Interviewer: What is the target, and where does the binder sit?

Designer: It is a bacterial NAD(P)-dependent oxidoreductase of the SDR family, possibly just one domain. The binder, a nanobody, is modelled against a beta strand and the neighbouring helices.

Interviewer: The target sequence is: MNTSSTMNKPLAGKKALVTGGARGIGAAIVKRLAEDGASVAFTYVSAQSKAEELVQEVKSAGGHALAIRADSADAGAVKGAVEEAIQAFGGIDILVNNAGIAGLKPYDQYTLEEFRSNGGG

The starting nanobody is: QVQLQESGGGLVQPGGSLRLSCAASGSISSINRMGWYRQDPGKGRELVALIFTNGYTHYAGSVKGRFTISRDNAKNTVYLEMSSLKPEDTAVYYCNARLMRINGIDQEFWGQGTQVTVSS

How should I read the results?

Designer: All structures and binding outcomes are computational estimates, and none has been measured. Each step mutates the best binder so far, called the reference, and is compared with it. Numbering is sequential along each chain, not by an antibody scheme.

Interviewer: The first step is Y56F/N103K. Y56 in CDR2 rests on target E83, while N103 in CDR3 touches target K59 and hydrogen-bonds to the backbone of target A65. Does the pair help or hurt?

Designer: It hurts badly in the prediction, so the reference stays. No reliable pose emerges, and I cannot separate the lost hydroxyl from the longer, charged lysine.

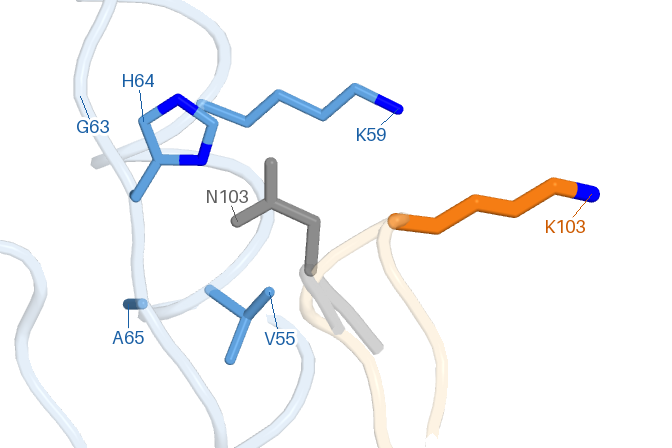
N103K is shown with target V55, K59 and A65, with the old side chain gray, the new one orange and target residues blue. These views use one predicted model apiece and draw its polar contacts as dashes; the text follows the consensus of the predictions, so the two can differ.

Interviewer: In N54Q/D106K, N54 hydrogen-bonds to target E83, and D106 lies near the like-charged target E84. Does this weaken the interaction?

Designer: Yes, predicted binding is far weaker, with no dependable placement. Reversing the charge looks attractive, but either longer side chain may fit poorly.

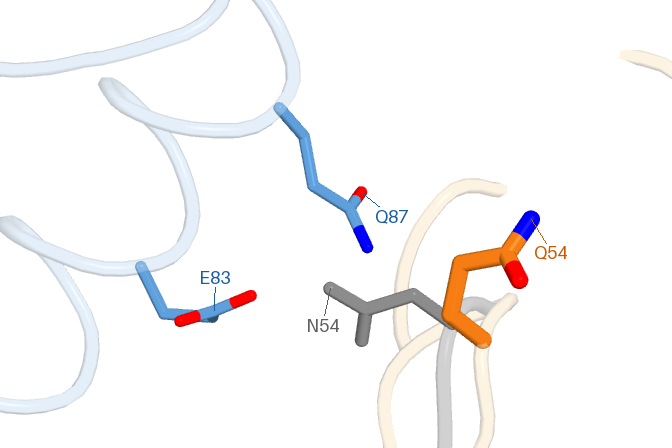
N54Q is overlaid on the earlier pose beside target E83 and Q87.

Interviewer: Next is N32D/R98Y/N103L. N32 in CDR1 grazes target E84 and Q87. R98 in CDR3 forms a salt bridge with target E84 and bonds to target R69's backbone, and N103 holds target A65. Is affinity expected to increase?

Designer: No, a large decrease is expected, and the pose is uncertain. Removing a positive charge and adding a negative one near target E84 could explain it, though leucine may contribute.

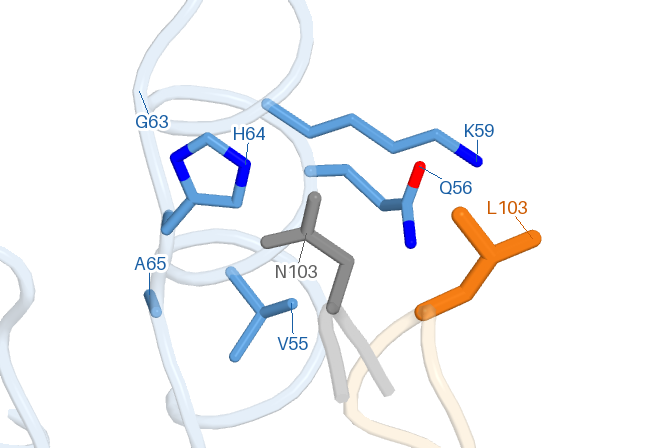
N103L is overlaid on the earlier pose near target V55, K59 and A65.

Interviewer: In CDR3, M100 touches target A88, and I105 touches target A51 and E52. Does M100V/I105L help or hurt?

Designer: Neither, by the prediction, so it is not kept. V100 meets target L66 and E84 instead, and L105 adds target Q48. These hydrophobic replacements seem tolerated together.

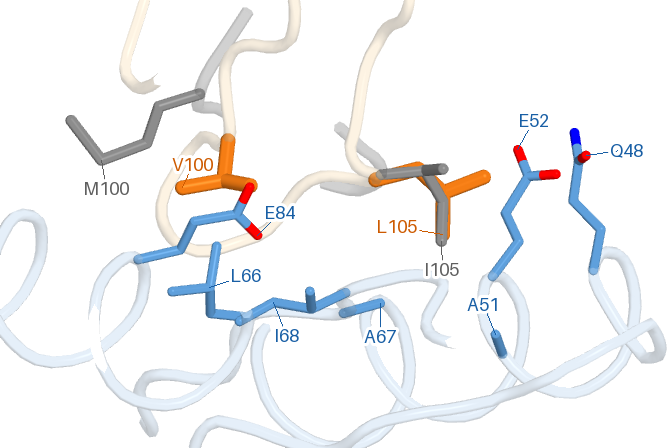
M100V/I105L is shown with target Q48, A51, E52, L66 and E84.

Interviewer: Now F52T/R98G/I102L. F52 in CDR2 covers target G80, E83, E84 and Q87, R98 pairs with target E84, and I102 skims target A65, L66 and A88. Does the interaction weaken?

Designer: Yes, severely in the model, which finds no convincing pose. Losing both an aromatic ring and a salt bridge is a plausible cause.

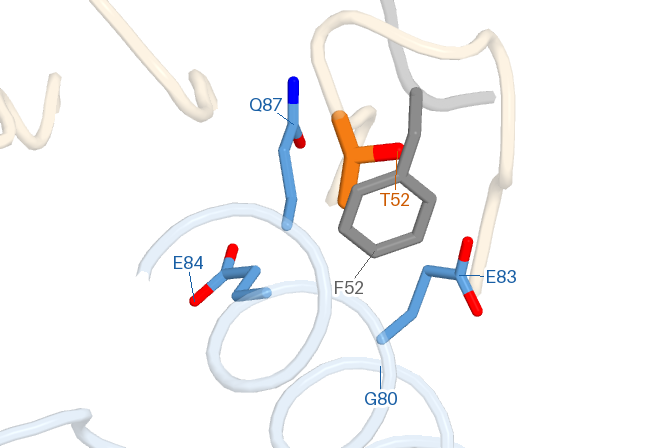
F52T is shown with target G80, E83, E84 and Q87.

Interviewer: Binder R101 only brushes target L66, while N103 sits against target K59 and A65. Should R101Q/N103R raise affinity?

Designer: No, a steep fall is expected, without a trustworthy pose. Lysine, leucine and arginine at 103 have all appeared in poor variants. Space there may be limited, although each came with other mutations.

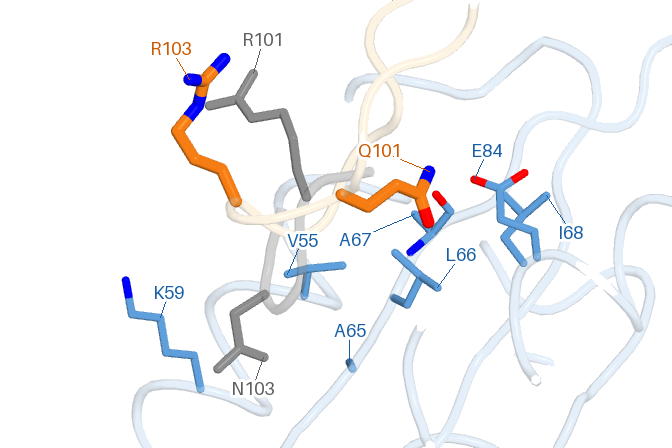
R101Q/N103R is overlaid on the earlier pose near target K59, A65 and L66.

Interviewer: In N54D/G104N/E108N, N54 bonds to target E83, G104 lightly touches target V55, A65 and A67, and E108 forms a salt bridge with target R69. Help or hurt?

Designer: It hurts predicted binding greatly and leaves the placement unresolved. I suspect the acid beside target E83 and the lost partner for target R69.

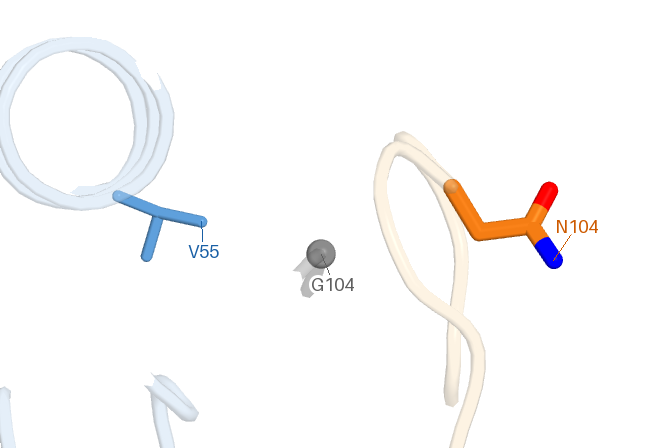
G104N is overlaid on the earlier pose beside target V55.

Interviewer: H58 in CDR2 lies against target G76 and K79, and binder G104 makes only those light contacts. Does H58N/G104Y weaken the interaction?

Designer: No, the modelled interaction tightens, and this becomes the reference. N58 hydrogen-bonds to target G76's backbone and still touches target K79, while Y104 only grazes the surface. Binder L47 gains contact with target G76 and A77, and I105 with target Q48. The small amide may seat better against the helix, but neither mutation is tested alone.

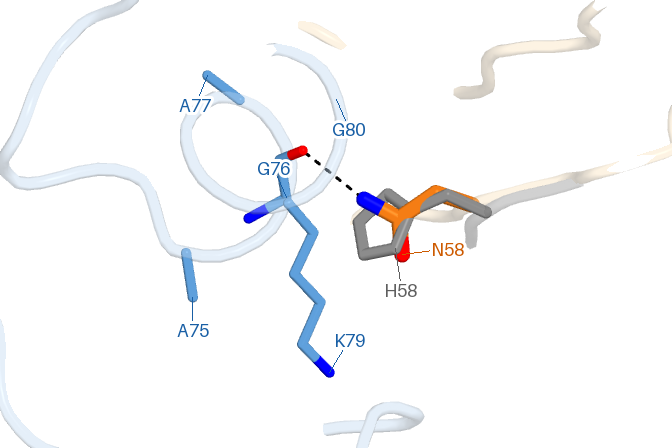
H58N is shown with target G76, A77 and K79.

Interviewer: Next is R33K/D106Y. In this reference, R33 in CDR1 forms a salt bridge with target E84. D106 bonds to target Y44 and the backbones of target A67 and R69, and touches target I68. Is higher affinity expected?

Designer: No, much lower, with no credible pose. Tyrosine may crowd the strand, and lysine may not reproduce arginine's reach.

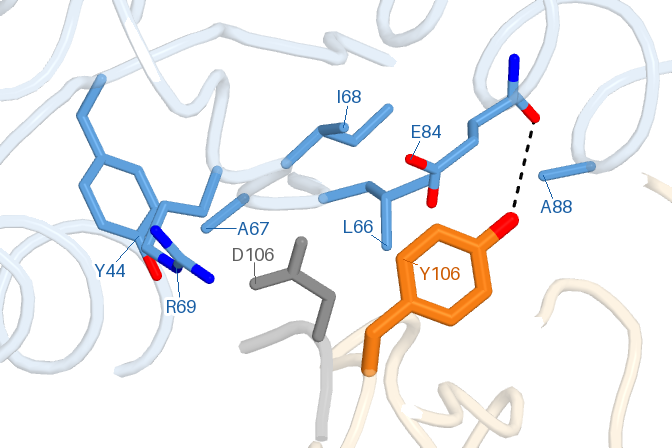
D106Y is shown with target Y44, A67, I68 and R69.

Interviewer: What about F52Y/M100V/N103G? F52 covers the helix around target G80, M100 now touches target E84, and N103 contacts target K59, G63 and A65. Does it help or hurt?

Designer: It helps greatly in the prediction, and all three carry forward. Y52 rests on target G80 and E84, and V100 on target L66, I68 and E84. G103 keeps the backbone bond to target A65. Binder N32 gains a hydrogen bond to target Q87, while R33 loses its salt bridge. Glycine may let the loop settle along the strand, though the credit belongs to the set.

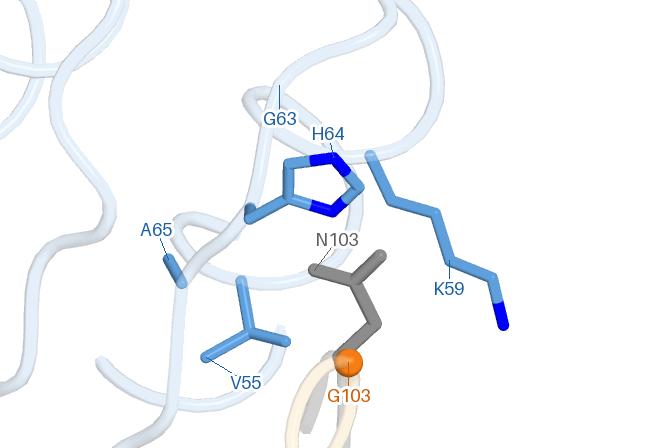
N103G is shown with target K59, G63 and A65.

Interviewer: So V100 sits on target L66, I68 and E84, and R101 still skims target L66. Does V100A/R101I weaken the interaction?

Designer: Yes, computed binding drops sharply. A100 keeps only target L66, which I101 hardly touches, and binder N32 and Y56 lose hydrogen bonds. Alanine is probably too small to fill that patch.

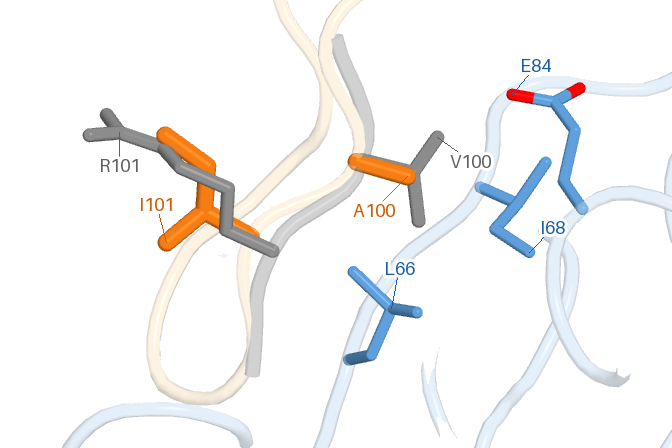
V100A/R101I is shown with target L66, I68 and E84.

Interviewer: N32 touches target E84 and bonds to target Q87. Y56 bonds to target G76's backbone and lies across target K79, G80 and E83. Is N32D/Y56G expected to increase affinity?

Designer: No, a large loss is expected, and no pose is reliable. Charge repulsion at target E84 and the missing ring could both contribute.

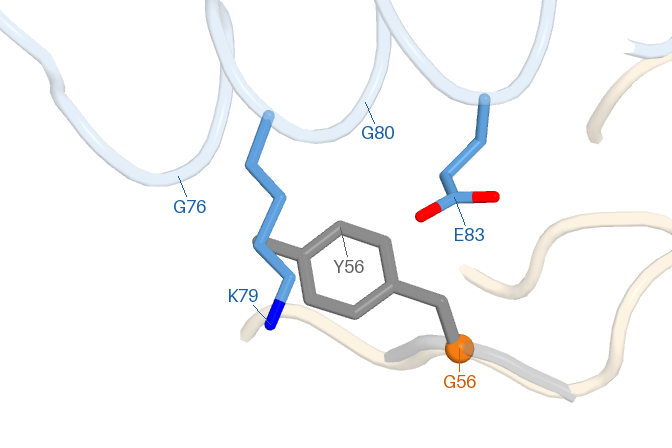
Y56G is overlaid on the earlier pose near target G76, K79, G80 and E83.

Interviewer: Y52 contacts target G80 and E84, and I105 contacts target Q48, A51, E52 and A67. Does Y52F/I105P help or hurt?

Designer: It hurts heavily in the model, leaving the contacts uncertain. Phenylalanine worked at 52 earlier, so I suspect proline, which could distort the backbone beside the target strand.

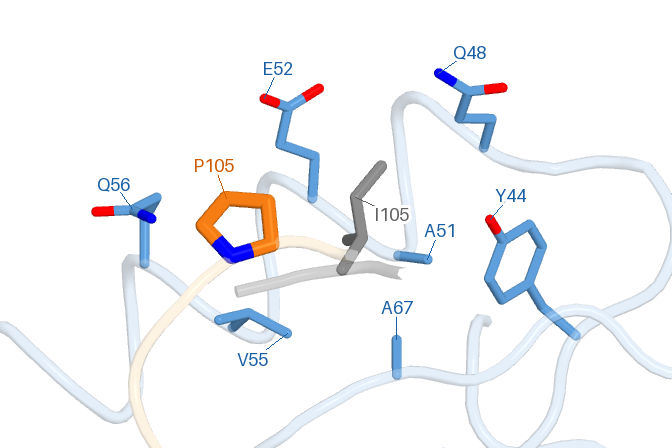
I105P is overlaid on the earlier pose near target Q48, A51, E52 and A67.

Interviewer: N32S/D106A replaces the amide bonded to target Q87 and the acid bonded to target Y44 and R69. Does that weaken the interaction?

Designer: No, it is predicted to tighten, giving a new reference. S32 hydrogen-bonds to target E84. A106 retains the backbone bond to target A67 and contact with target I68, and binder I102 gains target A88. The aspartate's bonds may not have repaid the cost of burying its charge, but serine could also explain the gain.

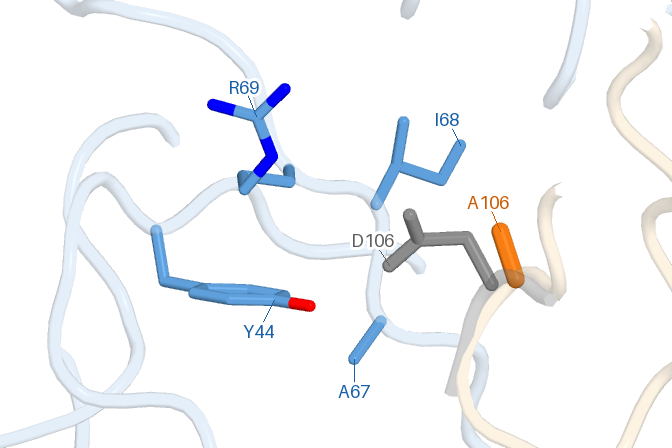
D106A is shown with target Y44, A67, I68 and R69.

Interviewer: R33 now scarcely reaches target E84, while Y56 still spans target G76, K79, G80 and E83. Should R33K/Y56G increase affinity?

Designer: No, a decrease is expected. K33 remains peripheral, G56 makes no consistent contact, and binder N58 loses its packing against target G76. The missing tyrosine is the likelier cause.

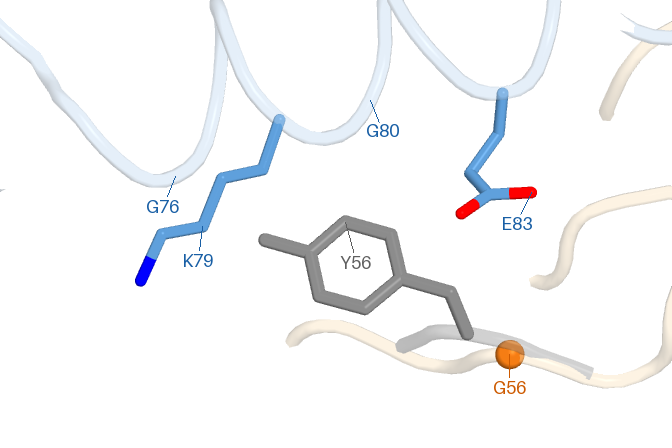
Y56G is shown with target G76, K79, G80 and E83.

Interviewer: S30 in CDR1 brushes target Q87, and N54 bonds to target E83. Does S30T/N54Y help or hurt?

Designer: Neither. Predicted binding is about the same, so the reference stands. T30 stays marginal, and Y54 trades the bond for packing against target Q87, perhaps an even exchange. Size alone at 54 therefore seems unlikely to explain the earlier losses.

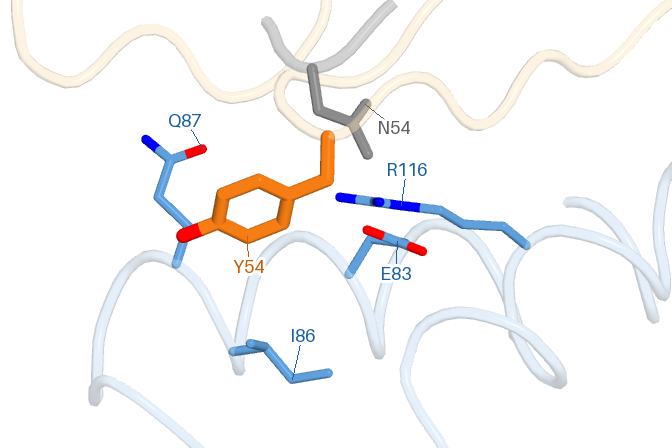
N54Y is shown with target E83, I86 and Q87.

Interviewer: I105 now touches target Y44, Q48, E52 and A67, and A106 lies along target A67 and I68. Does I105A/A106V weaken the interaction?

Designer: Yes, by a wide margin in the prediction. A105 keeps only target E52, whereas V106 preserves alanine's contacts. That points to lost isoleucine packing, though valine's bulk could also matter.

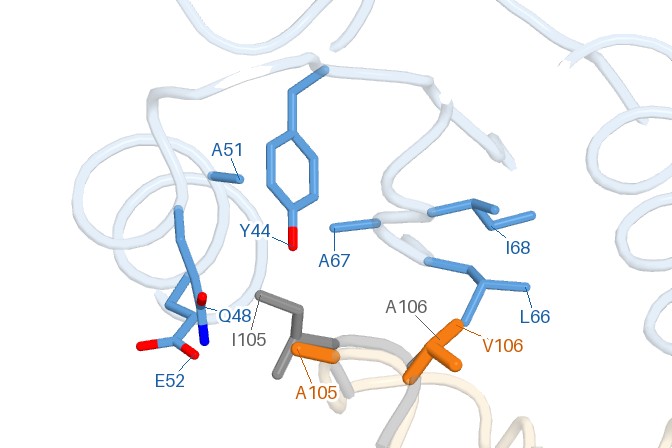
I105A/A106V is shown with target Y44, Q48, E52, A67 and I68.

Interviewer: Which design comes out best?

Designer: The one carrying N32S/F52Y/H58N/M100V/N103G/G104Y/D106A. It is predicted to bind far better than the start, with a confidently modelled interface. Its sequence is: QVQLQESGGGLVQPGGSLRLSCAASGSISSISRMGWYRQDPGKGRELVALIYTNGYTNYAGSVKGRFTISRDNAKNTVYLEMSSLKPEDTAVYYCNARLVRIGYIAQEFWGQGTQVTVSS

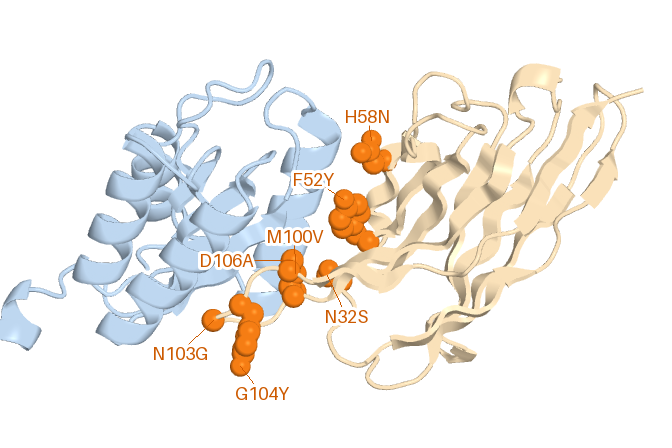
The final complex shows the target in pale blue and the binder in pale orange, with side chains that differ from the start as orange spheres.

Interviewer: What does this target want from a binder?

Designer: The predictions favor a CDR3 that pairs with the target strand through its backbone: G103 with target A65, and Y104 and A106 with target A67. Small side chains suit 103 and 106. Around them, branched hydrophobic residues supply the packing, with V100 on target L66 and E84, I102 on target H64, A88 and F89, and I105 on target Y44, Q48, E52 and A67.

On the helix around target G80, they favor aromatic binder residues at 52 and 56, with N58 alongside. Polar partners complete the interface: S32 and R98 for target E84, T53 for target Q87, and E108 for target R69. Binder N54 bonds to target E83, though tyrosine appears tolerated there.

Because the mutations come in groups, the warnings are inferences. The predictions argue against acids at binder 32 or 54, bulky residues at 103 or 106, proline at 105, trimming 56, 100 or 105 to glycine or alanine, and giving up the salt bridges of R98 and E108.